# Mutating an antibody against a DUF982 domain-containing protein

The target is a DUF982 domain-containing protein from the Rhizobium/Agrobacterium group.

Target sequence: MDNRGSKDGITIKKLQWSLPIALHHAGASQEVSGPSEALDWMSRNWPDARGPRYVAARSLCRAAMSGRKSPEEARDMFLSAAEEARLSASVASAALRATEH

Starting antibody Fv, with each chain numbered sequentially: VH: EVQLQESGPSLVKPSQTLSLTCSVTGDSIHDEDESWIRKFPGNKLEYMGYIFDKEFKAYHPSLKSRISITRDTSKNQYYLQLNSVTTEDTATYYCARGDLEYWGQGTSVTVSS VL: DIVLTQSPATLSVTPGDSVSLSCRASQSVSNFLHWYQQKSHESPRLLIKYASRRESGIPSRFSGSGSGTDFTLSINSVETEDFGMYFCQQFNQTSHTFGGGTKLEIK

Modelled complex:
């Protein structure tokens, strides 16, 4: 039995980050609120720049979902992977909020 | 408790292929990631590469031309293959989870004629 | 590749001494640096994550500091069980690399 966690419609518990990340790439845009959403985004939308931080982010997101690591550790590495891939991430969220007038 | 254990030959001749197995107990490897690390005589560590899910693998550039990391989820095992070994490949080889929280006990491999 | 230089190569101390181990990176690794301990005949053990975050179960006498290129592992009041090898590891940008290690040995 894999991490599917899903049996009879049971979904993986949604661990959430204290501050969501807004992420943009290749015409796709999504607010990412936790490790499960991050894994989904990394699987569907990540650019070809998949370096060591991408790998660490995947591992930490899975570890967070299994309760082995904190969701905030996974968040930190997800942001680092986005930087590695040159994606627009939490800085874009801060910039959007800072330009509200 | 998750445990990893390396197994394979302790002696390999130059130019041959080194093949090692990492057996995992206490958890499924299906959605997990795994790394291989080796420690040379003189206590120098080298991160060799990793594998996660069925398609993505990445290798350090110095090994890229002769390393292969694979897995078999039905056996709950990972495999390291290192081709064309030389005496410079003599080391203790470790498998570890991708977050390096869990390490195997290590297996000593000597490359010698 | 980013080169990590650990110093000193060997540190001889008496139990009860406090020590600092250095790791210097050839270019910035931000806080993407971990510290590991490896005792004789054992596998490496993660001590400190992200330069300063102690891993669960690691005694409070271990602490880490630094960012960018200069990092320090401190051990306050070394115990006999602390002797062994200490490695830093970075994973910023292109690859994972380890430092050459510091051997902590009894004086």
């Amino acid at each position: 039995m894999d991490n599917r966690g899903s049996k009879d419609g049971i979904t993986i518990k949604k661990l959430q980050w204290s501050l969501p990340i807004a992420l943009h790439h290749a015409g796709a845009s999504q607010e990412v609120s936790g490790p499960s959403e991050a894994l989904d985004w990394m699987s569907r939308n990540w650019p070809d720049a998949r370096g060591p931080r991408y790998v660490a982010a995947r591992s930490l997101c899975r570890a967070a979902m299994s309760g082995r690591k904190s969701p905030e550790e996974a968040r930190d590495m997800f942001l680092s992977a986005a930087e590695e891939a040159r994606l627009s991430a939490s800085v874009a969220s801060a910039a959007l909020r800072a330009t509200e007038h | 408790e998750v445990q990893l254990q390396e197994s394979g030959p302790s002696l390999v001749k130059p130019s041959q292929t080194l093949s090692l197995t990492c057996s995992v107990t206490g958890d499924s490897i299906h959605d997990e990631d795994e790394s291989w690390i080796r420690k040379f005589p003189g206590n120098k560590l080298e991160y060799m590469g990793y594998i996660f899910d069925k398609e993505f693998k990445a290798y350090h550039p110095s090994l890229k031309s002769r390393i292969s990391i694979t897995r078999d989820t039905s056996k709950n095992q990972y495999y390291l293959q290192l081709n064309s070994v030389t005496t410079e490949d003599t080391a203790t080889y470790y498998c570890a989870r991708g977050d390096l929280e869990y390490w195997g006990q290590g297996t000593s491999v000597t490359v010698s004629s | 590749d980013i080169v990590l230089t650990q110093s000193p190569a060997t540190l001889s101390v008496t139990p009860g001494d406090s020590v600092s181990l250095s790791c210097r990176a050839s270019q910035s690794v931000s806080n993407f640096l971990h510290w590991y301990q490896q005792k004789s005949h054992e596998s490496p053990r993660l001590l400190i994550k992200y330069a300063s975050r102690r891993e669960s179960g690691i005694p409070s006498r271990f602490s880490g500091s630094g960012s960018g290129t200069d990092f320090t592992l401190s051990i306050n009041s070394v115990e006999t069980e602390d002797f062994g090898m200490y490695f830093c590891q970075q994973f910023n940008q292109t690859s994972h690399t380890f430092g050459g290690g510091t051997k902590l040995e009894i004086k």

Every structure here is a computed model, and every binding outcome is a prediction rather than a measurement.

## Heavy-chain F to D at position 52

Does this mutation weaken binding?

Prediction: Yes, it does.

The mutation trades an aromatic ring in CDR-H2 for a small, charged side chain. Neither antibody can be placed reliably on the target, so contacts cannot explain the drop. The starting design remains the current lead.

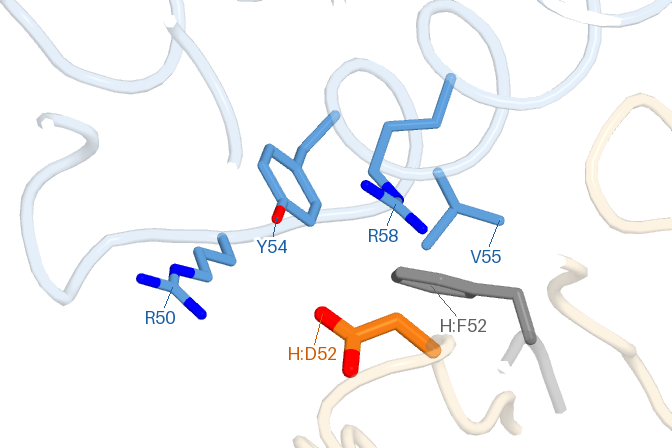
Heavy-chain F to D at position 52 near target R50, Y54, V55 and R58, with the old side chain gray, the new one orange and target residues blue. Throughout, dashed lines are the polar contacts of just the one model drawn; some don't hold up in repeat predictions, and the text doesn't count them.

## Heavy-chain A to Q at position 58

How does this mutation alter the interaction with the target?

Prediction: The interaction is greatly enhanced.

The model now settles into a defined pose. Q58, in CDR-H2, hydrogen-bonds to the backbone of target R50 and rests against target V55. Its reach, longer than alanine's, may help seat the loop. This mutant becomes the current lead.

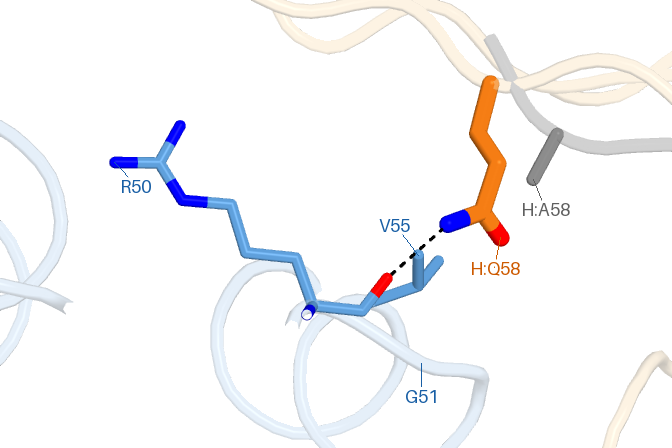
Heavy-chain A to Q at position 58, with target R50, G51 and V55.

## Heavy-chain D to S at position 33 and D to E at 53; light-chain Y to R at 50

Do these mutations compromise binding relative to the current lead?

Prediction: Yes, severely.

In the lead, heavy-chain D33 hydrogen-bonds to target S59, while heavy-chain D53 only grazes target R62. Light-chain Y50 hydrogen-bonds to target E73 and lies against M77. The mutant has no dependable pose. Serine's shorter reach or the missing tyrosine ring could be responsible, but neither is tested alone.

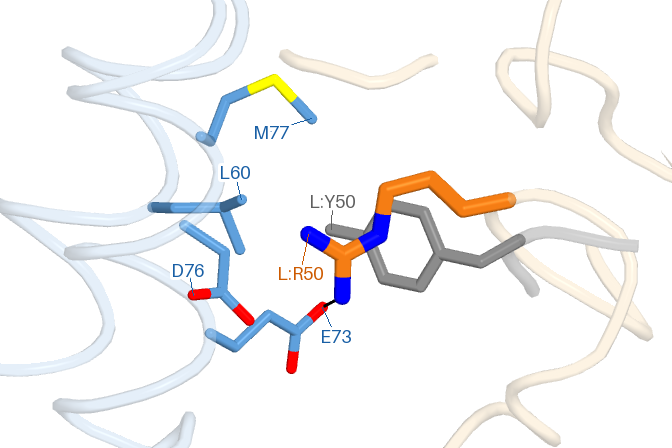
Light-chain Y to R at position 50, with target L60, E73, D76 and M77.

## Heavy-chain D to T at position 99; light-chain N to Y at 92 and T to S at 94

How would you describe their impact on binding?

Prediction: Positive, most likely.

In CDR-H3, T99 keeps the backbone hydrogen bond to target S59 and gives up aspartate's salt bridge with R68, nestling against S59 and L60 instead. In CDR-L3, Y92 keeps the backbone hydrogen bond to target R53 and replaces asparagine's side-chain bond with packing. Light-chain position 94 remains peripheral.

Heavy-chain E101 also loses its salt bridges to target R68 and K69. Closer packing may outweigh the lost charge pairs, though no single mutation can take the credit. All three enter the current lead.

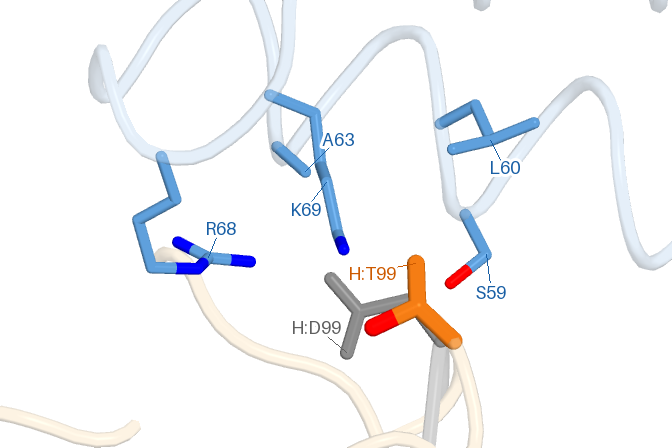
Heavy-chain D to T at position 99, with target S59, L60, A63, R68 and K69.

## Heavy-chain K to N at position 54 and K to T at 57; light-chain S to R at 30

True or false: this mutant would outperform the current lead.

Prediction: False, the two would roughly tie.

Neither heavy-chain position engages the target steadily, before or after. Light-chain R30 gains a salt bridge to target E83 that serine lacked, but also approaches the positive R53, so attraction and repulsion may cancel. Heavy-chain F56 loses contact with target V55. The lead is unchanged.

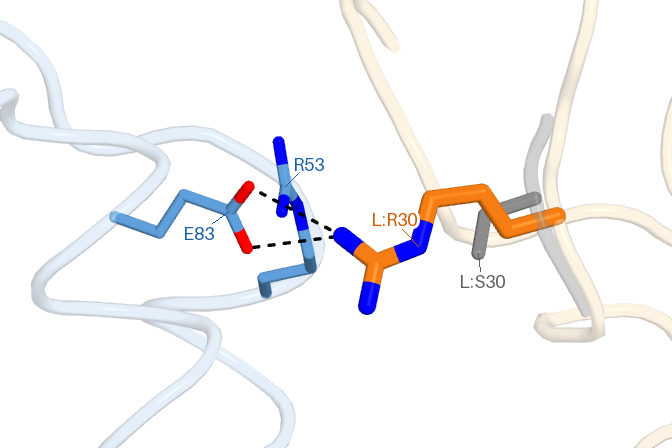
Light-chain S to R at position 30, with target R53 and E83.

## Heavy-chain E to H at position 32 and K to N at 54; light-chain S to P at 95

What is the verdict on these mutations?

Prediction: Strongly detrimental.

Heavy-chain E32, in CDR-H1, makes a backbone hydrogen bond to target R62 and a salt bridge with R68. Histidine lacks its negative charge, and the mutant no longer docks convincingly. The other two positions have no lasting target contact in the lead. N54 is tolerated in the previous mutant, so suspicion falls on H32 or on proline reshaping CDR-L3.

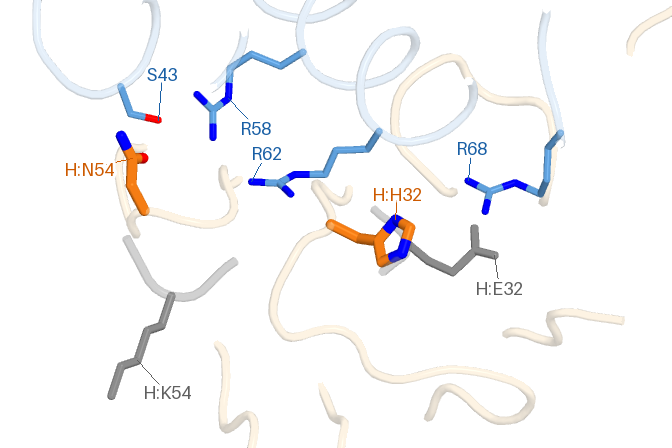
Heavy-chain E to H at position 32 and K to N at 54, with target S43, R58, R62 and R68.

## Heavy-chain S to K at position 28 and F to R at 52; light-chain E to G at 55

Do these mutations weaken binding?

Prediction: Yes, sharply.

Heavy-chain F52 sits against target L39, R58 and R62, with a backbone hydrogen bond to R62. Arginine would put positive charge between those arginines, a plausible reason the pose becomes uncertain. Heavy-chain S28 has no steady contact and light-chain E55 only brushes target K69, though their mutations could contribute.

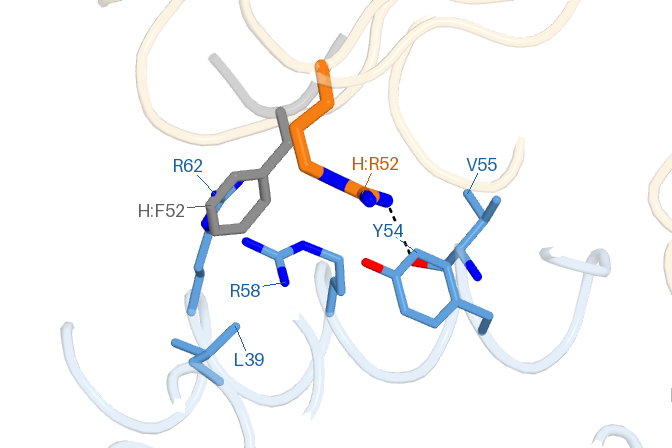
Heavy-chain F to R at position 52, with target L39, Y54, V55, R58 and R62.

## Heavy-chain D to Y at position 31 and F to W at 56; light-chain F to Y at 91

How do these mutations alter the interaction?

Prediction: It is greatly diminished.

Heavy-chain D31 skims target R62 and R68, whereas Y31 meets R4 and G5. Heavy-chain W56 keeps phenylalanine's contacts with target Y54 and R58 but swaps V55 for R50. Light-chain Y91 still touches target A56 and M77, and heavy-chain E101 regains its salt bridge with R68. Bulkier side chains may fit poorly, but the contacts do not explain so large a loss.

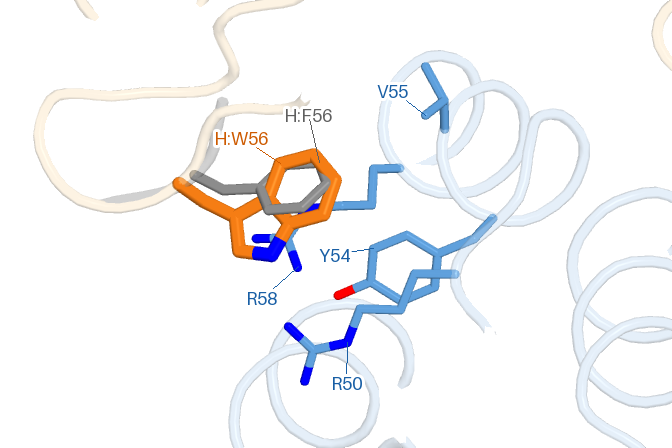
Heavy-chain F to W at position 56, with target R50, Y54, V55 and R58.

## Heavy-chain F to D at position 52, in the current lead

Does this mutation compromise binding in the new background?

Prediction: Yes, badly.

This change alone removes the ring lying against target L39, R58 and R62, and leaves no trustworthy pose. Aspartate might seem a natural partner for arginines, but this spot appears to want a broad nonpolar surface against leucine and the arginines' hydrocarbon stems.

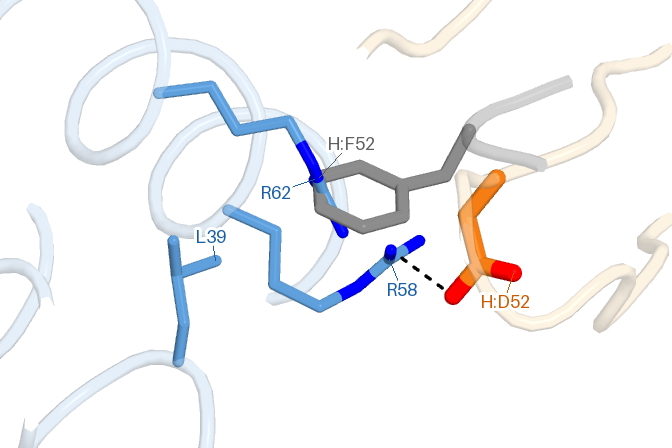
Heavy-chain F to D at position 52, with target L39, R58 and R62.

## Heavy-chain F to Q at position 52, F to E at 56 and T to L at 99

How would you describe their impact on binding?

Prediction: Very negative, most likely.

Polar contacts replace both rings' packing: Q52 hydrogen-bonds to target R58 and the V55 backbone, and E56 forms a salt bridge with R50. L99 touches target A56 and L60 but loses the backbone bond to S59.

Elsewhere in the heavy chain, D53 gains salt bridges to target R58 and R62, while E32 and Q58 lose their hydrogen bonds. The new polar contacts apparently cannot repay these losses.

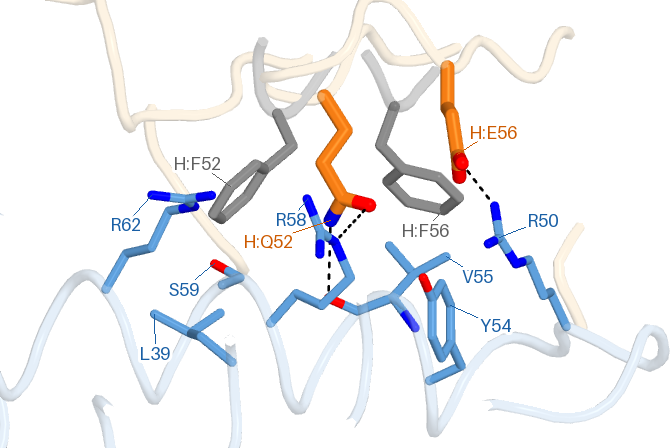
Heavy-chain F to Q at position 52 and F to E at 56, with target L39, R50, Y54, V55, R58, S59 and R62.

## Heavy-chain F to I at position 52; light-chain F to Q at 91 and Y to S at 92

True or false: this mutant would outperform the current lead.

Prediction: False, it would fall far short.

Three rings disappear, and the model cannot settle on a pose. Light-chain F91 normally covers target A56 and M77, and Y92 lies along R53. Isoleucine keeps heavy-chain position 52 nonpolar but lacks a flat face. Lost aromatic packing is a likely cause, though the blame cannot be divided.

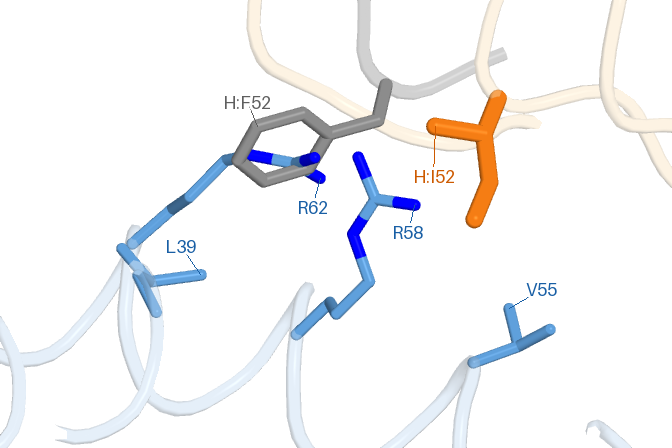
Heavy-chain F to I at position 52, with target L39, V55, R58 and R62.

## Heavy-chain S to R at position 28 and Q to L at 58; light-chain K to M at 49

What is the verdict on these mutations?

Prediction: Essentially neutral.

Heavy-chain position 28 still finds no steady partner. Heavy-chain L58 gives up the hydrogen bond to target R50 and leans on V55, suggesting that side-chain size may matter more here than that bond.

In the light-chain framework, M49 sheds lysine's salt bridge with target E73 and its repulsion from K69, while light-chain R53 picks up E73. These changes may balance out, and the lead stays as it is.

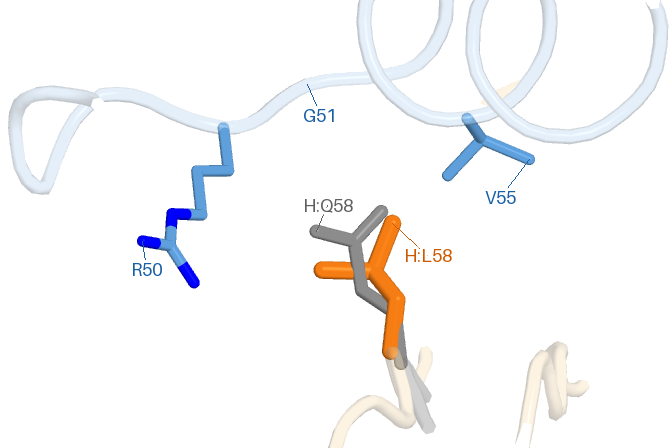
Heavy-chain Q to L at position 58, with target R50, G51 and V55.

## Heavy-chain Y to T at position 50

Does this mutation weaken binding?

Prediction: Yes, dramatically.

Y50, in CDR-H2, presses against target V55, and with threonine the docking becomes unreliable. The shorter side chain probably cannot reach the valine or support the neighboring rings.

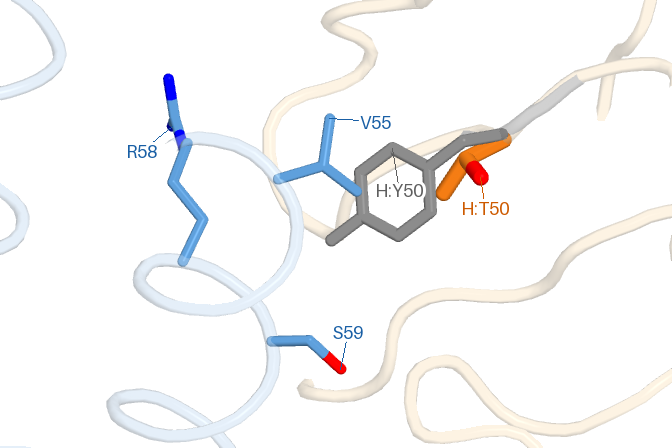
Heavy-chain Y to T at position 50, overlaid on the earlier design's pose, with target V55, R58 and S59.

## Heavy-chain D to E at position 33 and Y to K at 50; light-chain F to A at 91

How do these mutations alter the interaction?

Prediction: It is heavily diminished.

No credible pose emerges. Heavy-chain E33 may be too long for aspartate's hydrogen bond to target S59. Heavy-chain K50 puts charge where a ring met target V55, and light-chain A91 offers little to cover A56 and M77. Any of these could contribute.

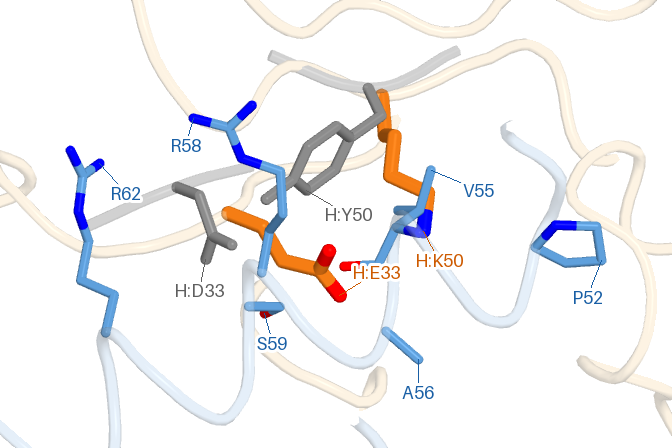
Heavy-chain D to E at position 33 and Y to K at 50, overlaid on the earlier design's pose, with target P52, V55, A56, R58, S59 and R62.

## Light-chain S to R at position 30

Does this mutation alone compromise binding relative to the current lead?

Prediction: No, it roughly matches it.

Where serine in CDR-L1 has no steady partner, arginine again pairs with target E83 while nearing target R53. The salt bridge seems to bring no net benefit, so the mutation is not kept.

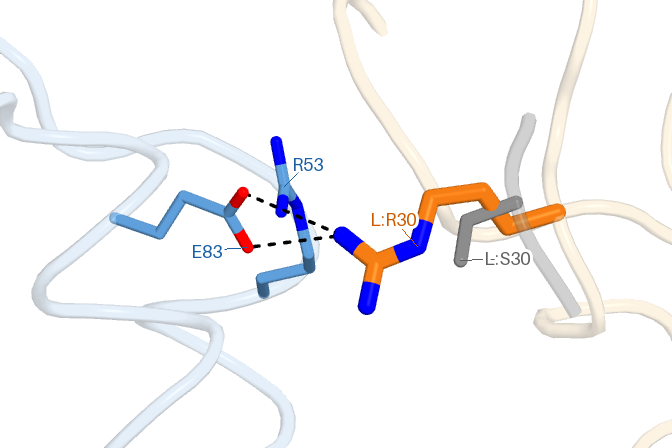
Light-chain S to R at position 30, with target R53 and E83.

## What this target wants from a binder

The best design carries heavy-chain A to Q at position 58 and D to T at 99, plus light-chain N to Y at 92 and T to S at 94. It is predicted to bind far better than the start, with moderate confidence in the modeled interface.

Final sequence: VH: EVQLQESGPSLVKPSQTLSLTCSVTGDSIHDEDESWIRKFPGNKLEYMGYIFDKEFKQYHPSLKSRISITRDTSKNQYYLQLNSVTTEDTATYYCARGTLEYWGQGTSVTVSS VL: DIVLTQSPATLSVTPGDSVSLSCRASQSVSNFLHWYQQKSHESPRLLIKYASRRESGIPSRFSGSGSGTDFTLSINSVETEDFGMYFCQQFYQSSHTFGGGTKLEIK

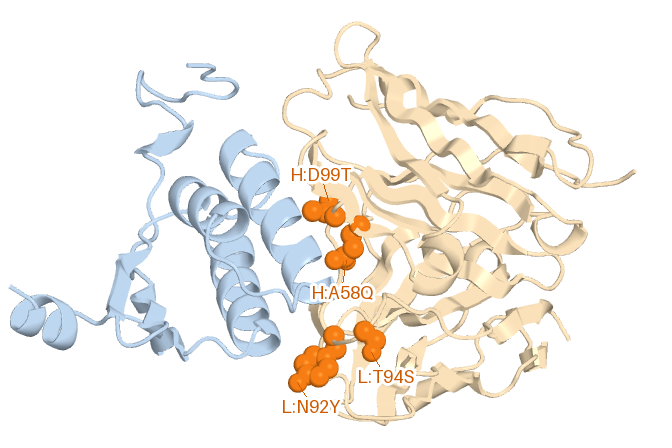
The final complex, with the target pale blue, the binder pale orange and side chains that differ from the start as orange spheres.

The predictions favor aromatic packing against the target's helices. The clearest cases, each tested alone, are heavy-chain F52 against target L39, R58 and R62, and heavy-chain Y50 against V55. Grouped mutations also suggest keeping rings at heavy-chain F56 and light-chain Y50, F91 and Y92.

Around these rings, the models favor a side chain longer than alanine at heavy-chain 58, either glutamine or apparently leucine. With less certainty, they favor heavy-chain T99 beside target S59 and L60, D33 for its hydrogen bond to S59, and E32 for its pairing with R68.

They argue against shrinking the central rings, enlarging several side chains at once, or trading packing for charge. Although this target surface is rich in arginine, extra salt bridges alone do not improve predicted binding.